The target is an anti-sigma factor antagonist from Actinomycetota.

Target sequence: MKRACDANITLVTADKHLRIDLRTEQDRVVLALHGELDLVGAPLLQSEIESAPVEAAPLIVLDLEDLQFIDSSGLRVILSTHERARERGQGFALTRGSHQVQRLLSIAGVSGHLQILGSPDELLAPGQKG

Starting minibinder: PSSISREELIRILEEAKRSVRRFPIDIQKINRVVAYTEDDEVAAVLTKYLLAAHKIKDIGPDDPEAARRIAEELAREIDKVLEELRRRQ

Nothing here is measured: every structure and every effect on binding is a model's prediction.

## Step 1

Is complex formation predicted to be favoured or disfavoured by the binder mutations V34K, E38R and A44E?

Result: Strongly disfavoured, and the variant cannot be reliably placed on the target. In the starting binder, V34's backbone hydrogen-bonds to target R103, E38 grazes that arginine, and A44 grazes target I107. New positive charges near R103 and a carboxylate beside hydrophobic I107 could each contribute.

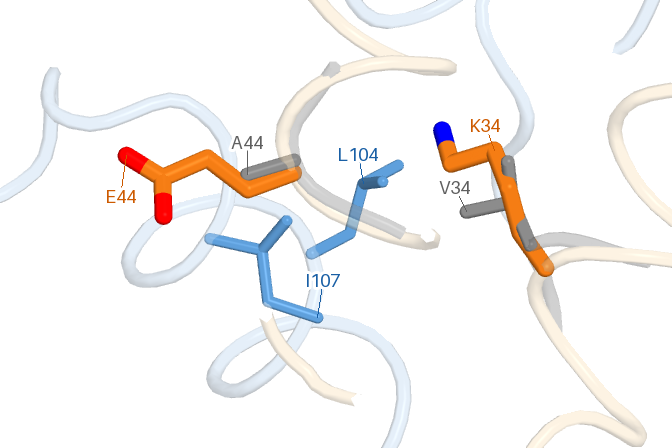
V34K and A44E overlaid on the earlier pose near target L104 and I107, with old side chains gray, new ones orange and target residues blue. Each close-up shows one of several predicted models, with close polar atoms joined by dashes; the description keeps to bonds found in a majority of the models.

## Step 2

Would A44M, L50Q and H54N strengthen the binder's modelled grip?

Result: No, they weaken it, leaving the pose uncertain. All lie in binder helix 3, where L50 rests against target S72 and H54 against target R76. Those contacts may suffer, or methionine may crowd target I107.

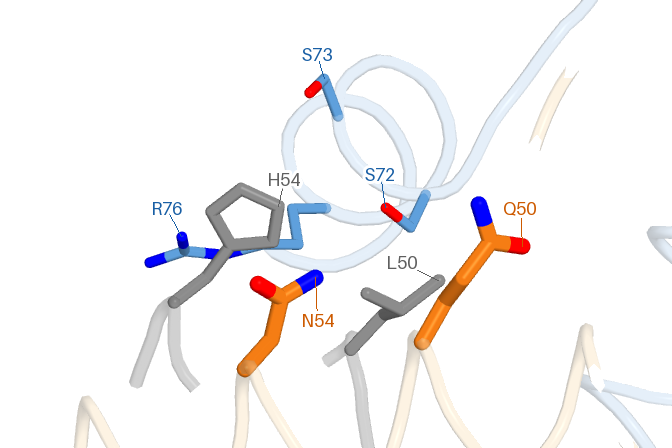
H54N and L50Q near target S72, S73 and R76.

## Step 3

Is predicted binding stronger or weaker with A44L alone?

Result: Weaker, with no dependable pose. Leucine should suit target I107 chemically, so the likely problem is too little room.

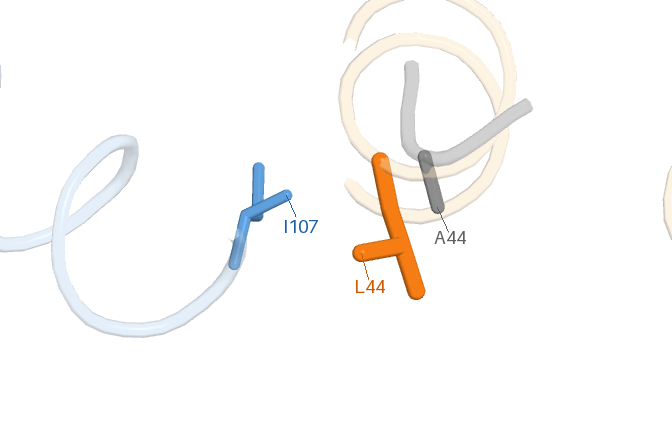
A44L beside target I107.

## Step 4

In short, what is the expected effect of A44Y?

Result: It is expected to diminish binding, and the placement is unreliable. Tyrosine is bulkier still, which supports the idea of a tight gap next to target I107.

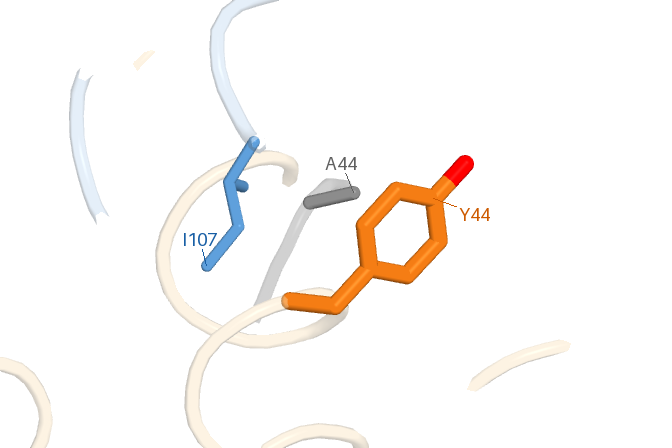
A44Y beside target I107.

## Step 5

Would dropping N31D from the panel mean missing a better binder?

Result: Yes, it is predicted to bind better and becomes the current lead. In binder helix 2, N31 hydrogen-bonds to target D71 and S72. Aspartate keeps the bonds to S72's side chain and backbone and nestles against it, while binder H54 gains a hydrogen bond and close contact with S72. These gains apparently outweigh losing the D71 bond and putting two negative charges close together.

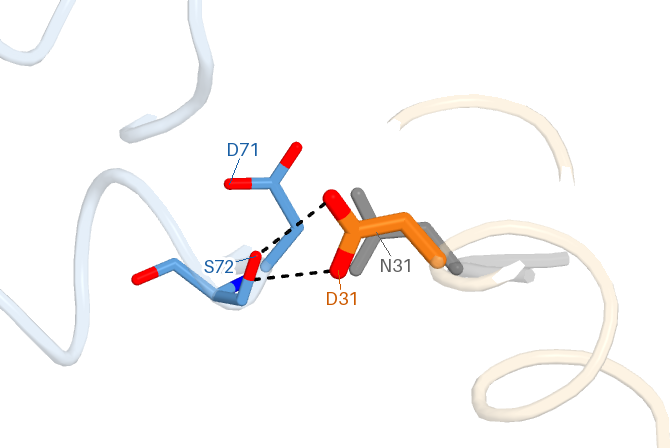
N31D with target D71 and S72.

## Step 6

Do L50K, L51Q and D58A favour or disfavour the modelled complex?

Result: They strongly disfavour it, and no credible pose emerges. In the current lead, helix 3 lays L50 against target S72 and L51 against target L75, R76 and L79, while D58 just reaches R76. Making the leucines polar probably sacrifices hydrophobic packing, and the mutations also remove a negative charge near the arginine.

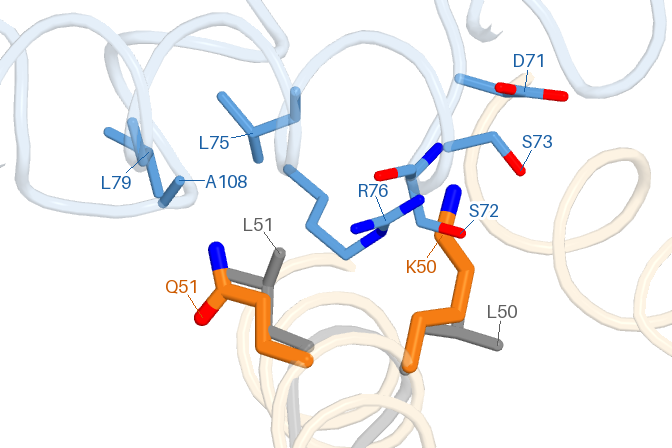
L51Q and L50K overlaid on the earlier pose near target S72, L75, R76 and L79.

## Step 7

Would S2P, R21Y and K55Y tighten the predicted grip?

Result: Yes, and all are carried forward. These positions, in the binder's opening loop, helix 1 and helix 3, make no lasting contact with the target before or after, so contacts do not explain the gain.

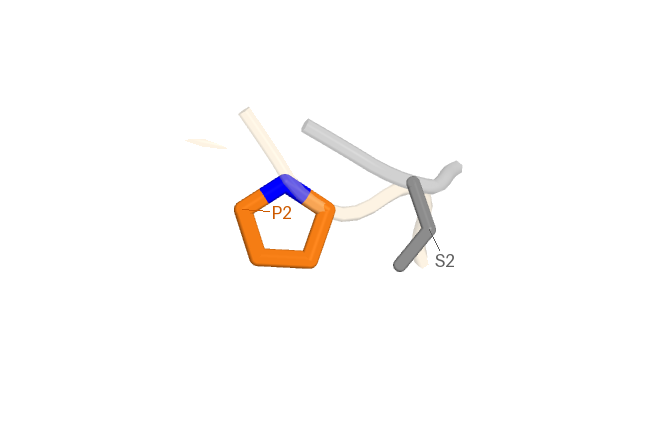
S2P, with no target residue close enough to draw.

## Step 8

Which word fits computed binding with I27G, D40N and A43L: stronger or weaker?

Result: Weaker, by a wide margin, with the pose in doubt. Binder D40 forms a salt bridge with target R103 and leans on I107; neutral asparagine cannot keep that charge pairing. Leucine may also crowd the spot where binder A43 brushes those residues. Glycine could loosen helix 2, where I27 skims target S72.

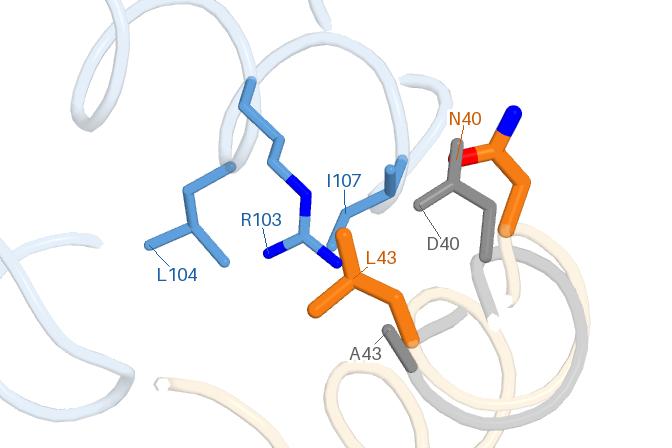
D40N and A43L overlaid on the earlier pose near target R103, L104 and I107.

## Step 9

What should we expect from D31N together with L51D?

Result: They are expected to diminish binding sharply, and no trustworthy pose remains. D31N undoes the helpful change beside target S72, but the starting binder tolerates asparagine there. That suggests much of the damage comes from L51D, which sets a charge against target L75 and L79.

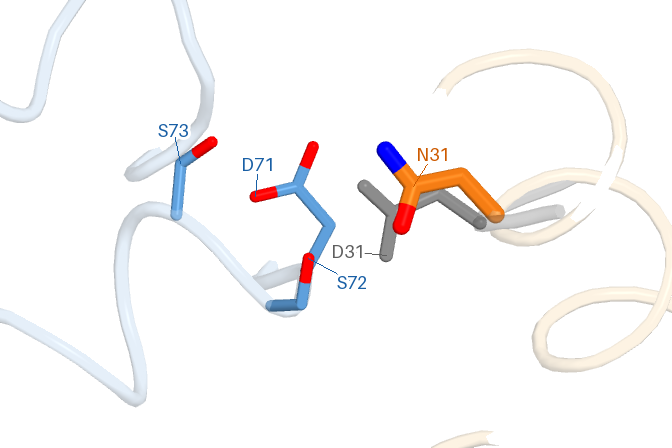
D31N overlaid on the earlier pose near target D71, S72 and S73.

## Step 10

If we skip the A44M, L50E and L51V variant, do we miss a better binder?

Result: No, predicted binding declines steeply and the placement is uncertain. Binder A44 already sits against target I107, so methionine may not fit. Glutamate replaces L50's nonpolar contact with target S72, and valine may be too short to reach target L75, R76 and L79 as L51 does.

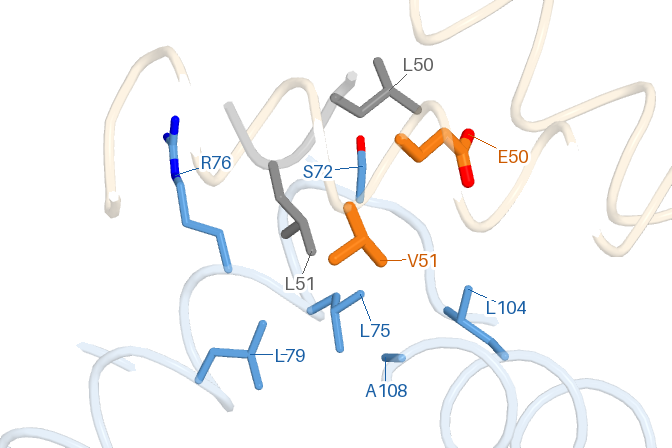
L51V and L50E near target S72, L75, R76 and L79.

## Step 11

Is the computed complex favoured or disfavoured by T47L and I59G?

Result: Favoured, and this becomes the current lead. In helix 3, binder T47 contacts only target A108, whereas leucine also reaches S72, L75, L104 and I107. Filling this largely hydrophobic hollow is the likely benefit. Loop position 59 has no steady contact either way, though its contribution cannot be separated.

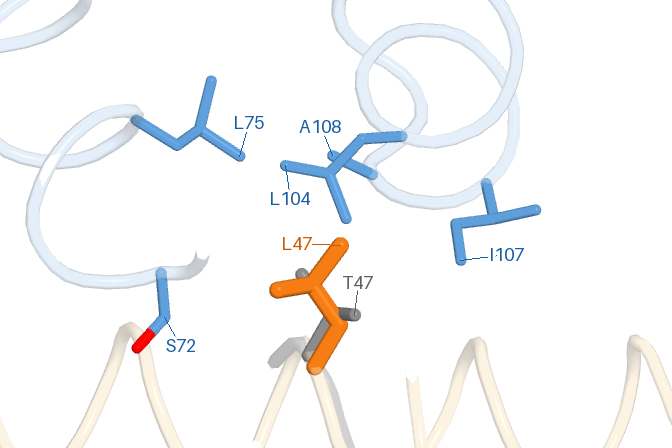
T47L among target S72, L75, L104, I107 and A108.

## Step 12

Would Q28R, A35L and L51F give a firmer modelled hold?

Result: No, the hold weakens. In helix 2, Q28R loses the contact with target L39. A35L keeps target F69 and adds Q100, L104 and a backbone hydrogen bond to R103, while L51F keeps target L75 and L79 and adds R76. The added contacts bring no net gain, perhaps because the larger side chains strain the fit or because L39 matters more.

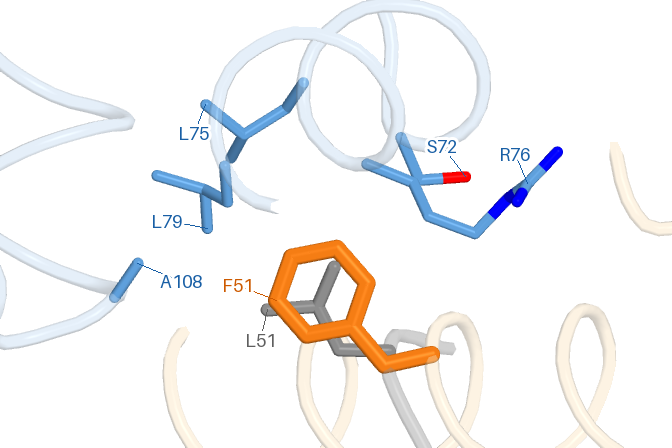
L51F near target L75, R76 and L79.

## Step 13

Do D40L and H54D make predicted binding stronger or weaker?

Result: Much weaker. At binder position 40, leucine gives up the salt bridge to target R103 and only brushes R103 and I107. At 54, aspartate keeps contact with target R76 but loses histidine's hydrogen bond to S72 and its fit against S72 and S73. Binder L51 also loses target L79, and the salt bridge from binder D58 to R76 disappears. Both polar anchors seem disrupted.

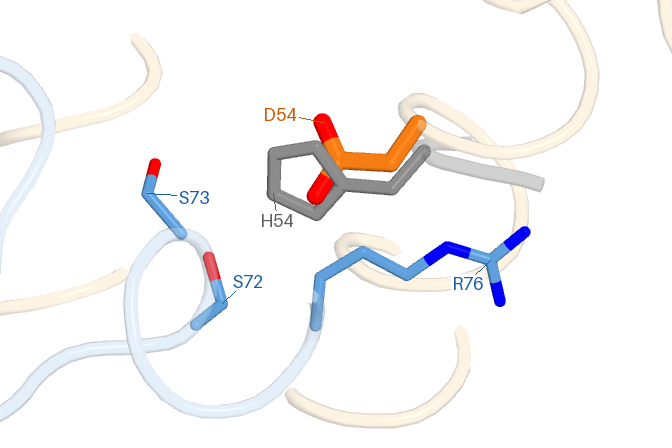
H54D near target S72, S73 and R76.

## Step 14

Briefly, what is A75E expected to do to binding?

Result: It is expected to have little effect and is not kept. Neither alanine nor glutamate at this position in binder helix 4 engages the target.

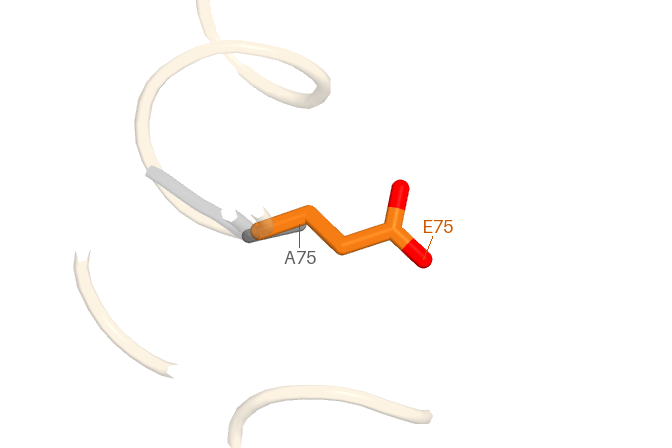
A75E, with no target residue in range.

## Step 15

Would leaving out the P24N, L50A and I70K variant cost us a better binder?

Result: Yes, predicted binding improves, and all are carried forward. Alanine at 50 only skims target S72, while binder H54 gains a hydrogen bond to the backbone of target S73. The smaller side chain may let helix 3 settle differently. Binder positions 24 (a loop) and 70 (helix 4) make no consistent target contact, but indirect effects remain possible.

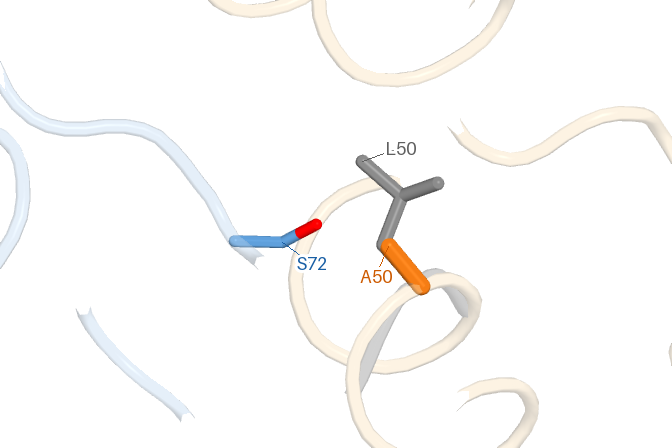
L50A beside target S72.

## Step 16

Do S3P, R22E and V42A favour or disfavour predicted complex formation?

Result: Neither; it is about unchanged, and the current lead stays. These positions, in the binder's opening loop, helix 1 and helix 3, hold no steady contact with the target before or after.

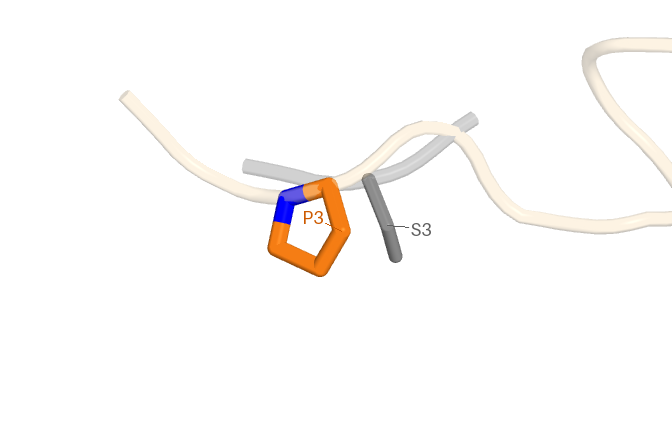
S3P, with no target residue near enough to show.

## Step 17

Would I12V strengthen the computed grip?

Result: No, it stays roughly where it is, and the mutation is not kept. This small trim in binder helix 1 involves no direct interaction with the target.

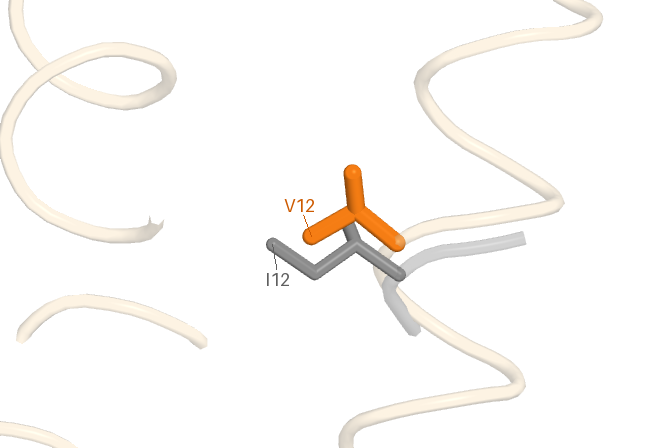
I12V, with no target residue close by.

## What this target wants

The best design comes from step 15 and carries S2P, R21Y, P24N, N31D, T47L, L50A, K55Y, I59G and I70K. It is predicted to bind far better than the start, with a confidently modelled interface.

Final binder: PPSISREELIRILEEAKRSVYRFNIDIQKIDRVVAYTEDDEVAAVLLKYALAAHYIKDGGPDDPEAARRKAEELAREIDKVLEELRRRQ

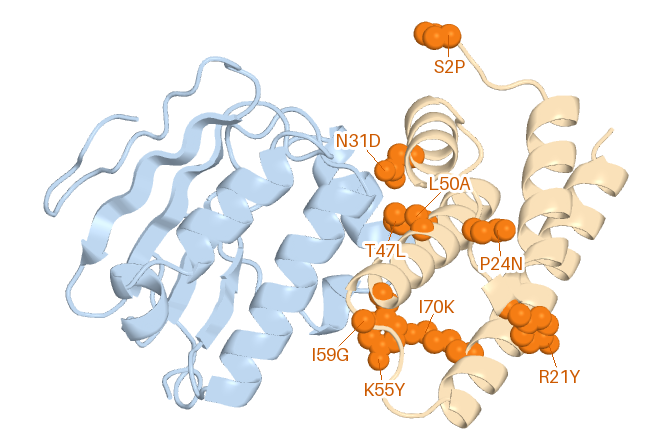
The final complex, target pale blue and binder pale orange, with side chains that differ from the start as orange spheres.

The predictions favour a hydrophobic centre on binder helix 3: leucine at 47 against target L75, L104, I107 and A108, and leucine at 51 against target L75, R76 and L79. Beside it, they favour alanine at 44 and accept alanine at 50.

Around this centre, they favour polar partners. Binder D40 and D58 pair with target R103 and R76, D31 and H54 hydrogen-bond to target S72, and H54 also bonds to the backbone of S73. The backbones of binder V34 and T37 hold target R103, while binder Q28 and A35 rest against target L39 and F69.

The predictions argue most directly against bulk at binder position 44. They also suggest avoiding polar or charged residues at 50 and 51, losing the negative charge at 40, and replacing H54, although those changes appear only in combination with others.